# Minibinder variants against a PoNe immunity protein

The target was a PoNe immunity protein domain-containing protein from the Bacillus cereus group.

Target sequence: MESICIDKFNCLYSMGRPMEVLRDFYPEIIEAMKKGWSGKYRYIDLLWVLSIGLMLDVSKDYIIELEKLVEKEKLNDYLIDFLFSYKDENWEGNTTEFIFVDPYKSIYRVVNAKNKEESVKELKEYLEGKWYKGHSDTGWYDSHENKNDIYNGYWSYESGAIVKILKLDDSSLKNTLYYPYDMVHYQRK

Starting binder sequence: MSEEQKRNLKIVRMLLNILIKNTGSEEKKEEYKKMSKEIQKEVEQGKNMDKKFELLLKLLNEI

This is the structural model for those sequences.
């Protein structure tokens, strides 16, 4: 159920719909998550929904709904804790391990690089060298044997959230595959 | 092809792949595959895609 909502969101974004339209759709994704999300078996759904929510500056109430789901499923993950902590100062998770080391250990190097320029370099390597391969086992890779559509229909929302959180200069990422440049630069009015 | 046609072709392929992925009916899957081929030809011919995209989004909302 949530995977269908995420697929719809990906379509809307890829079509170039306004970010406000995407933000208005976001509550439907949260309702789908509440009804059917199955924890670590759908880890990527959580990662992307949370990342989208951060980039679109959604109400904190939606972030709290995701926190409730994570607590119920007892999901403990470095990247998820990092993302929640940005929006919720009361989030107590401090996990040092990744549920899925490949590809997400690359995000650790982005966060802990010696400066922002090195963070951007690590993130570009992740996007160009690891992202596609690290997600090829999610089922969307095999949809209808059309590999080119996979490249153009899916987005690294976690990379966008990381850029926004760390306040990185993403000018070199603008044309990088999977990088959601317009969403990163969205500012709620 | 123009850049707009290339973009439209990618969008059509993505929308129809999602429709095919999310239907349980083999008859509907074949209908969507046929629709995909037909609409891709229209994109390559440079036809206006606004109404076709509205149709595809409506179908997507029904799944």
């Amino acid at each position: 159920m949530e995977s269908i909502c995420i697929d719809k969101f990906n379509c809307l974004y890829s079509m170039g719909r306004p970010m406000e339209v995407l933000r208005d759709f976001y509550p439907e994704i949260i309702e789908a998550m509440k009804k059917g999300w199955s924890g670590k078996y759908r880890y990527i759904d959580l990662l992307w929904v949370l990342s989208i929510g951060l980039m679109l500056d959604v109400s904190k109430d939606y972030i709290i709904e995701l926190e409730k789901l994570v607590e119920k499923e007892k999901l403990n993950d470095y990247l998820i804790d990092f993302l929640f902590s940005y929006k919720d100062e009361n989030w107590e998770g401090n996990t040092t391990e990744f549920i899925f080391v490949d590809p997400y250990k690359s995000i650790y190097r982005v966060v802990n690089a010696k400066n922002k320029e090195e963070s951007v370099k690590e993130l570009k390597e992740y996007l160009e060298g690891k992202w596609y391969k690290g997600h090829s086992d999610t089922g969307w890779y095999d949809s209808h044997e059309n590999k080119n559509d996979i490249y153009n229909g899916y987005w690294s929302y976690e990379s966008g959230a990381i850029v926004k959180i760390l306040k990185l200069d993403d000018s070199s990422l603008k044309n990088t595959l999977y990088y959601p440049y317009d969403m990163v630069h969205y500012q709620r009015k | 092809m123009s850049e707009e046609q290339k973009r439209n072709l990618k969008i059509v392929r993505m929308l129809l792949n999602i429709l095919i992925k999310n239907t349980g009916s083999e008859e509907k899957k074949e209908e969507y595959k046929k629709m995909s081929k037909e609409i891709q030809k229209e994109v390559e011919q440079g036809k206006n895609m606004d109404k076709k995209f509205e149709l595809l989004l409506k179908l997507l909302n029904e799944i």

All structures were predicted, and each effect came from comparing modelled interfaces rather than from measurement.

## 1. Met14 to Gln

Met14, in the binder's first helix, lay against target Cys11, Ser14 and Gly153. Changing it to Gln was predicted to be tolerated, with no gain, so the starting design remained the running best. Gln lost the Ser14 contact, kept the other two and hydrogen-bonded to the Gly153 backbone. The new bond may have offset the lost packing.

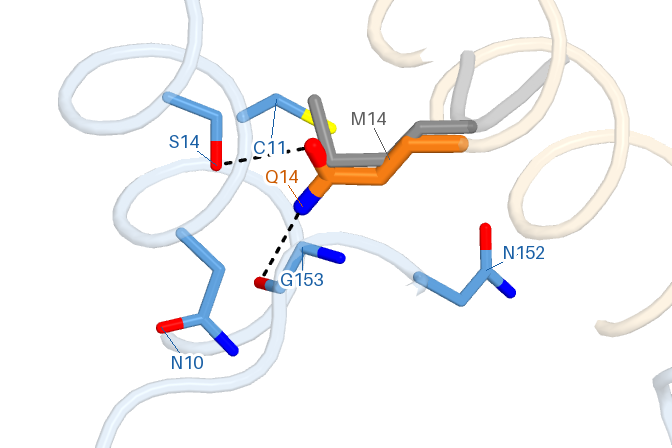
Met14 to Gln, with the old side chain in gray, the new one in orange and target residues, including Cys11, Ser14 and Gly153, in blue. Dashes in these pictures mark polar contacts in a single prediction; the text goes by what most predictions agree on, which may be fewer bonds.

## 2. Arg7 to Tyr

This step put Tyr in place of binder Arg7, a first-helix residue that only grazed target Ser14. The predicted effect was neutral, and Arg stayed. Tyr hydrogen-bonded to the backbone of Ser14, which also gained a contact with binder Ile11, but these additions apparently counted for little.

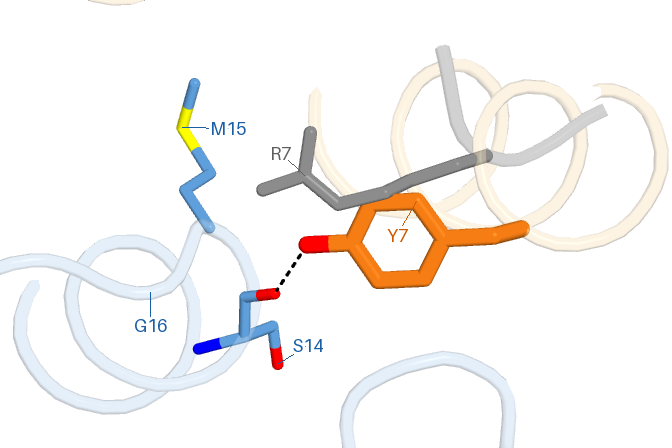
Arg7 to Tyr, beside target Ser14, Met15 and Gly16.

## 3. Ile11 to Tyr

One helical turn along, binder Ile11 rested on target Met15. Tyr was predicted to be tolerated here, though it was not adopted. Its ring kept the Met15 contact, suggesting that either side chain could cover the methionine. Elsewhere, binder Ile63 reached target Lys8, while binder Met14 lost touch with target Gly153.

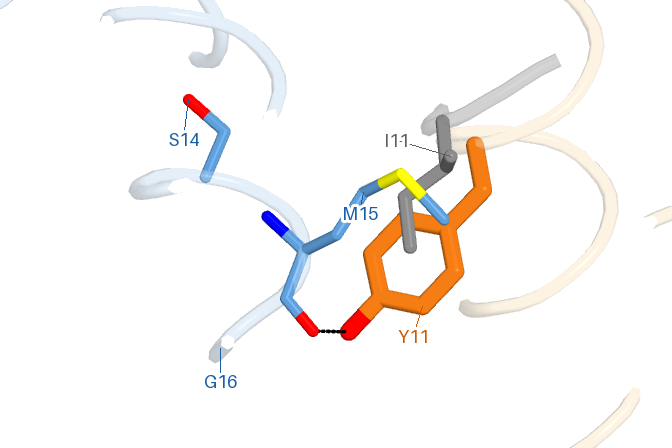
Ile11 to Tyr, with target Ser14, Met15 and Gly16.

## 4. Asn22 to Tyr

Asn22, late in the binder's first helix, touched target Ile4 and was changed to Tyr. The change was predicted to be advantageous, and this variant became the running best. Tyr packed against target Ile4 and Asp7 and formed hydrogen bonds with Asp7 and the backbone of target Ser3. It probably suited this partly polar patch by offering both a broad ring and a hydroxyl able to donate and accept hydrogen bonds.

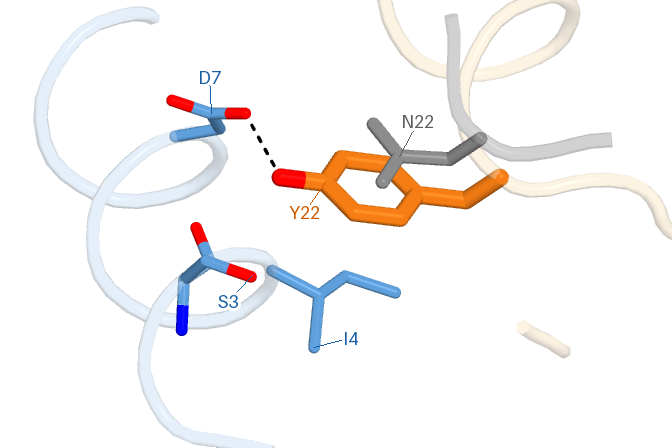
Asn22 to Tyr, near target Ser3, Ile4 and Asp7.

## 5. Ile63 to Leu

The binder's last residue, Ile63, sat in a loop against target Ile4. Exchanging it for Leu made no appreciable difference to the prediction, and Ile was retained. Leu met the same target residue, so the branching of this hydrophobic side chain seemed unimportant.

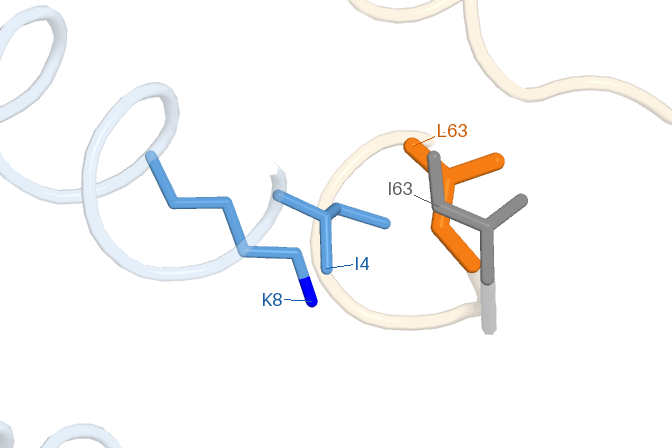
Ile63 to Leu, with target Ile4 and Lys8.

## 6. Leu57 to Phe

In the binder's third helix, Leu57 contacted target Met15. Its replacement by Phe was predicted to be damaging and was dropped. The ring lay against target Leu12 instead of Met15, and binder Leu60 lost its packing against target Lys8. The larger, stiffer side chain likely fitted poorly in the space Leu had filled and disturbed its neighbour.

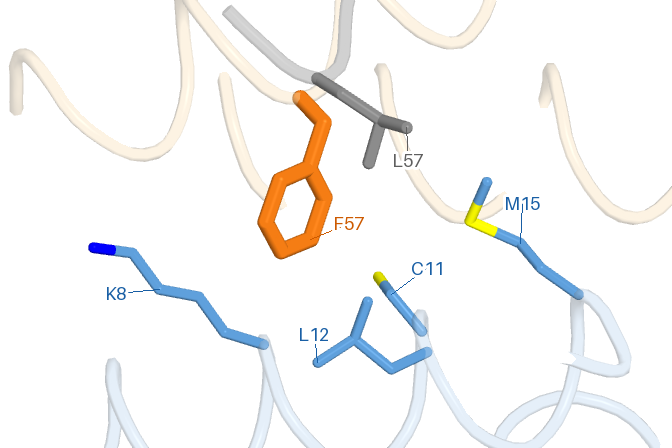
Leu57 to Phe, among target Lys8, Cys11, Leu12 and Met15.

## 7. Ile18 to Val

Binder Ile18, which met target Asp7 and Cys11 from the first helix, was shortened to Val. This was predicted to be advantageous, and Val18 joined Tyr22 in the running best. Val kept both contacts. In addition, binder Leu60 picked up packing against target Cys11, and the backbone of binder Ile63 hydrogen-bonded to target Lys8. Removing one carbon may have let the binder's C-terminal end settle more comfortably on the target.

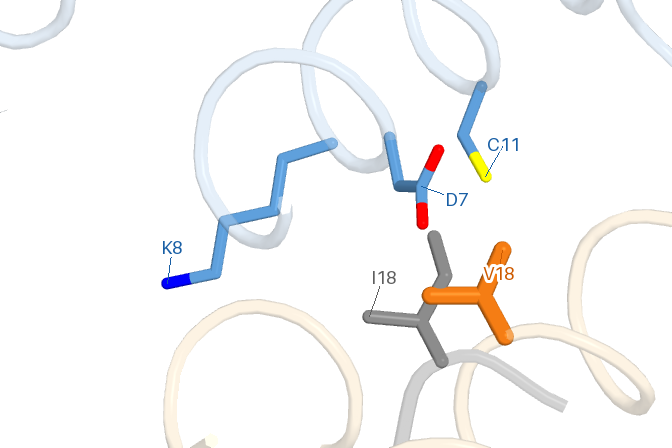
Ile18 to Val, alongside target Asp7, Lys8 and Cys11.

## 8. Met14 to Gln

Binder Met14, still against target Cys11, Ser14 and Gly153, was again changed to Gln, now with Val18 and Tyr22 present. In this setting the change was predicted to be advantageous, and it was carried forward. As in step 1, Gln touched Cys11 and Gly153 and bonded to the Gly153 backbone, but it also made a hydrogen bond to Ser14. That second bond may explain the different outcome, with the intervening changes perhaps positioning the amide to reach both partners.

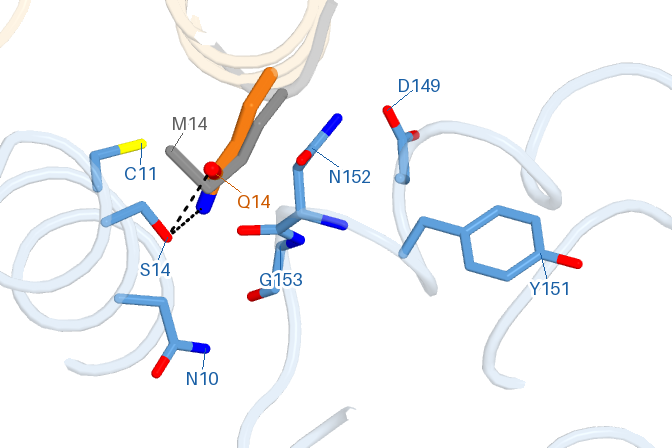
Met14 to Gln, with target residues including Cys11, Ser14, Asn152 and Gly153.

## 9. Tyr22 to Met

In the running best, binder Tyr22 covered target Ser3, Ile4 and Asp7, with hydrogen bonds to Asp7 and to both the side chain and backbone of Ser3. Changing it to Met was predicted to be severely damaging, so Tyr stayed. Met touched target Ile4 and Lys8 but made none of those bonds, and binder Ile63 lost its packing against Lys8. A flexible hydrophobic chain apparently could not stand in for the ring and hydroxyl.

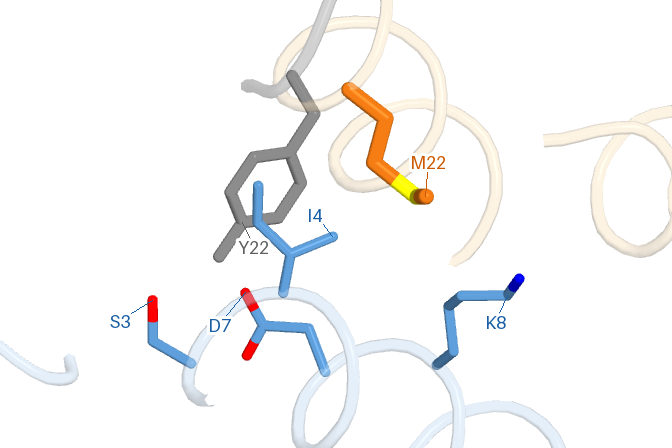
Tyr22 to Met, near target Ser3, Ile4, Asp7 and Lys8.

## 10. Asn17 to Lys

Asn17, in the binder's first helix, had only a marginal contact with target Asp149. A change to Lys was predicted to be tolerated and left the running best as it was. Despite its positive charge, Lys found no lasting partner in Asp149 or any other target residue, which suggested that this position contributed little.

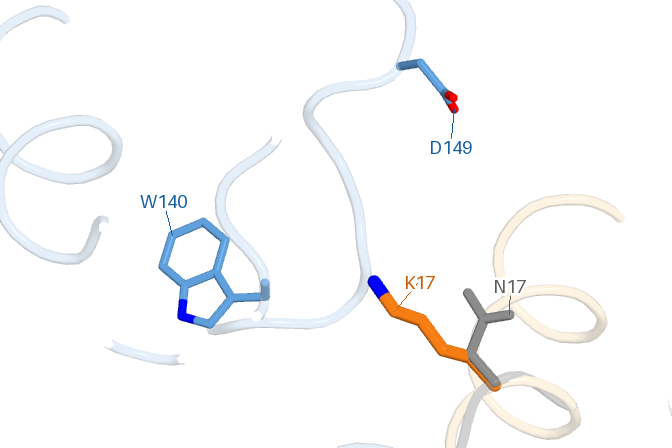
Asn17 to Lys, with target Trp140 and Asp149.

## 11. Gln14 to His

His replaced binder Gln14, which had packed against target Cys11 and Gly153 and hydrogen-bonded to target Ser14 and the Gly153 backbone. The predicted damage was large, and the change was discarded. Only the Cys11 contact survived. Although His is also polar, its rigid ring probably could not place a donor and acceptor where the amide had held them.

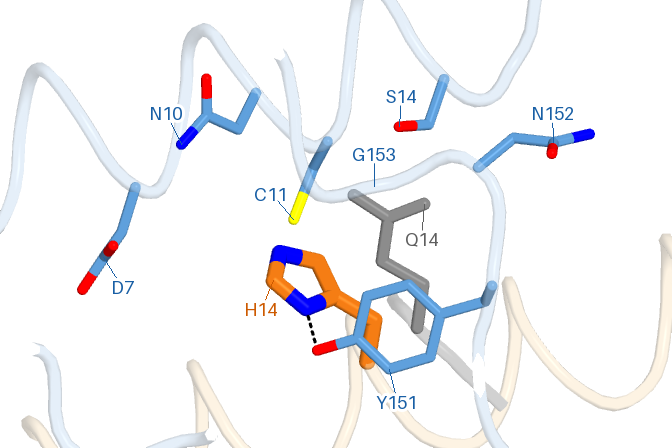
Gln14 to His, among target residues including Asn10, Cys11, Ser14 and Gly153.

## 12. Lys10 to Thr

Binder Lys10 leaned on target Asn152 from the first helix. Thr in its place was predicted to be tolerated but offered no advantage, so Lys remained. The shorter, uncharged residue still reached Asn152, implying that this contact did not need a positive charge.

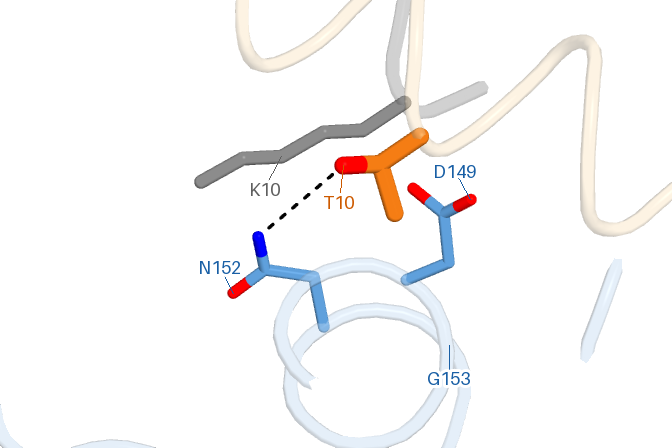
Lys10 to Thr, beside target Asp149, Asn152 and Gly153.

## 13. Lys10 to Ser

The same binder lysine, next to target Asn152, was then changed to Ser. This variant was predicted to be about level with the running best and was not kept. Ser also touched Asn152, so even a very small side chain seemed adequate.

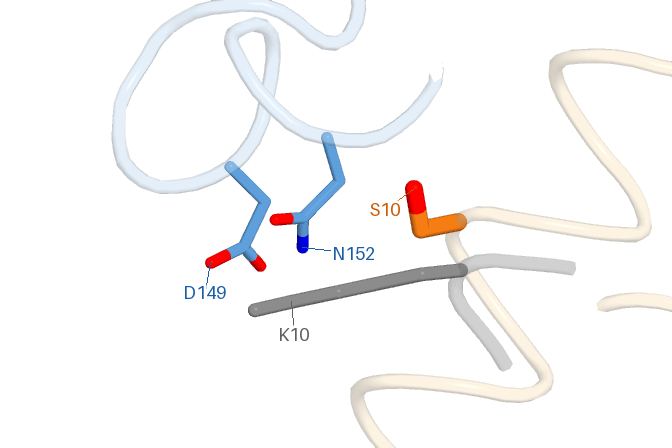
Lys10 to Ser, with target Asp149 and Asn152.

## 14. Lys10 to Glu

Changing binder Lys10 to Glu reversed the charge lying against target Asn152. The reversal was predicted to be tolerated, without displacing the running best. Glu kept the packing and added a hydrogen bond to Asn152, while binder Gln14 touched target Tyr151 and bonded to it through its own backbone. The contacts did not explain why these additions brought no benefit.

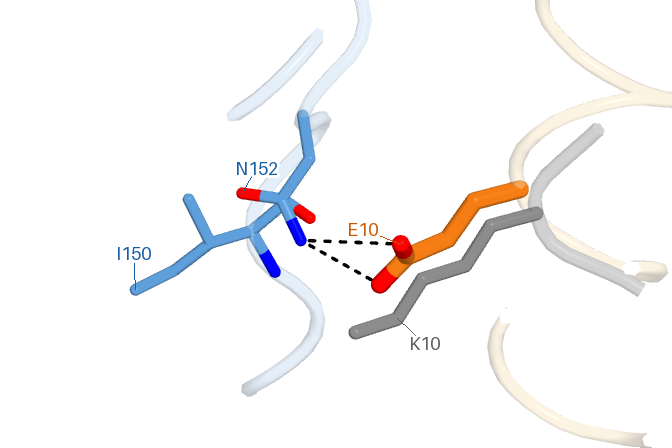
Lys10 to Glu, near target Ile150 and Asn152.

## 15. Tyr22 to Leu

Leu was substituted for binder Tyr22, which lay across target Ser3, Ile4 and Asp7 and hydrogen-bonded to Ser3 and Asp7. Predicted to be highly damaging, the change was set aside. Leu reached only Ile4. Together with the Asn and Met variants, this suggested that touching Ile4 was not enough, and that the value of Tyr lay in also engaging Ser3 and Asp7.

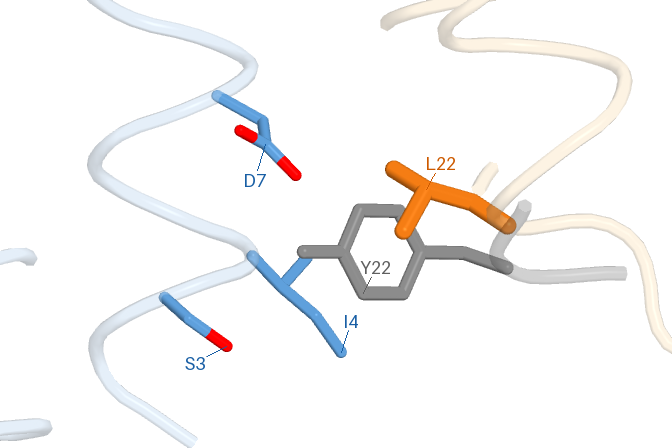
Tyr22 to Leu, alongside target Ser3, Ile4 and Asp7.

## 16. Gln14 to Tyr

Binder Gln14, which bridged target Cys11 and Ser14 in a helix and Gly153 in a loop, was changed to Tyr. The result was predicted to be damaging, and Gln was retained. Tyr hydrogen-bonded to target Asp7 and spread over target Asn10, Cys11, Asn152, Gly153 and Tyr154, while binder Leu60 gained a contact with target Leu12. However, the bonds to Ser14 and the Gly153 backbone were gone. The wider packing may have softened that loss compared with His, without making up for it.

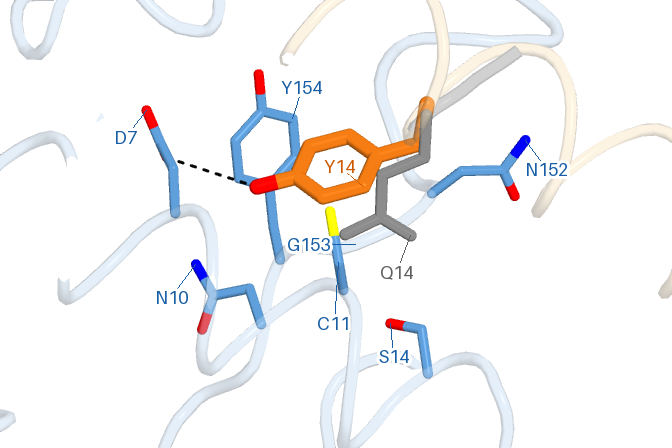
Gln14 to Tyr, with target residues including Asp7, Cys11, Ser14, Gly153 and Tyr154.

## 17. Lys10 to Gly

A change from binder Lys10 to Gly removed the side chain that touched target Asn152. Its predicted effect was neutral, and the running best stood. Gly lost the Asn152 contact and merely brushed target Tyr151. Along with Thr, Ser and Glu, it suggested that the interface depended little on this side chain.

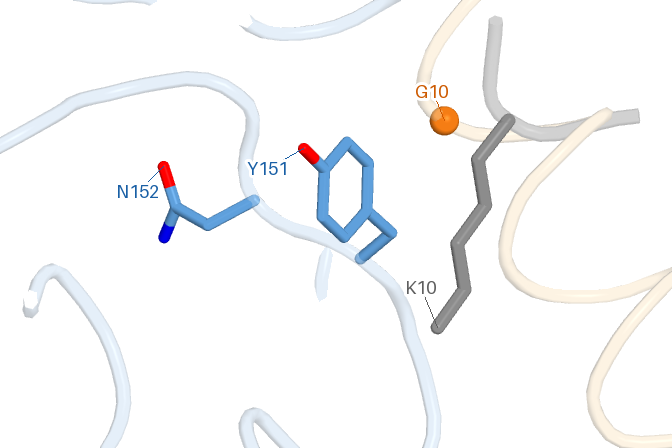
Lys10 to Gly, beside target Tyr151 and Asn152.

## The resulting design

The best design overall carried Met14 to Gln, Ile18 to Val and Asn22 to Tyr. Together they were predicted to be highly advantageous relative to the start, and the interface was modelled with confidence.

Final binder sequence: MSEEQKRNLKIVRQLLNVLIKYTGSEEKKEEYKKMSKEIQKEVEQGKNMDKKFELLLKLLNEI

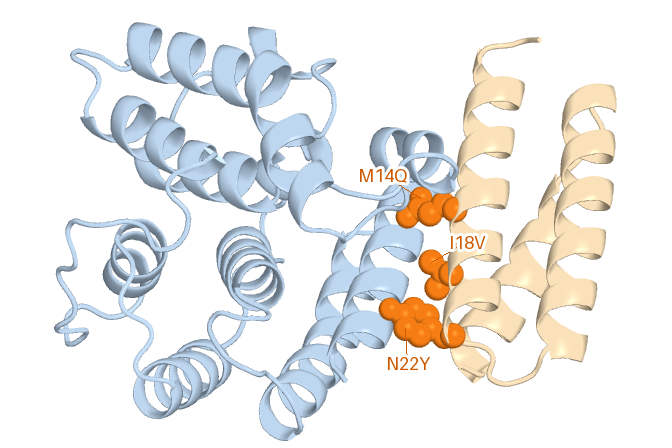
The whole final complex, with the target in pale blue, the binder in pale orange and the side chains that differ from the start as orange spheres.

## What the predictions favored

The predictions favored two well-placed hydrogen-bonding side chains on the binder's first helix: Tyr22 against target Ser3, Ile4 and Asp7, and Gln14 linking target Ser14 to the Gly153 backbone. Between them, a compact Val18 was preferred to Ile over target Asp7 and Cys11. Gln14 helped with the other two in place, but not in the starting design.

Around these positions, binder Ile11, Leu15, Phe53 and Leu57 gave target Met15 a hydrophobic surround, binder Leu60 met target Lys8 and Cys11, and binder Lys21 formed a salt bridge with target Asp7. Of these, only Ile11 and Leu57 were varied. Binder position 10 accepted every replacement tried, and positions 7, 11, 17 and 63 each accepted the one tested.

The predictions argued against Met or Leu at binder position 22, His or Tyr at 14, and Phe at 57. At positions 14 and 22, they favored keeping the specific hydrogen bonds over trading them for other contacts.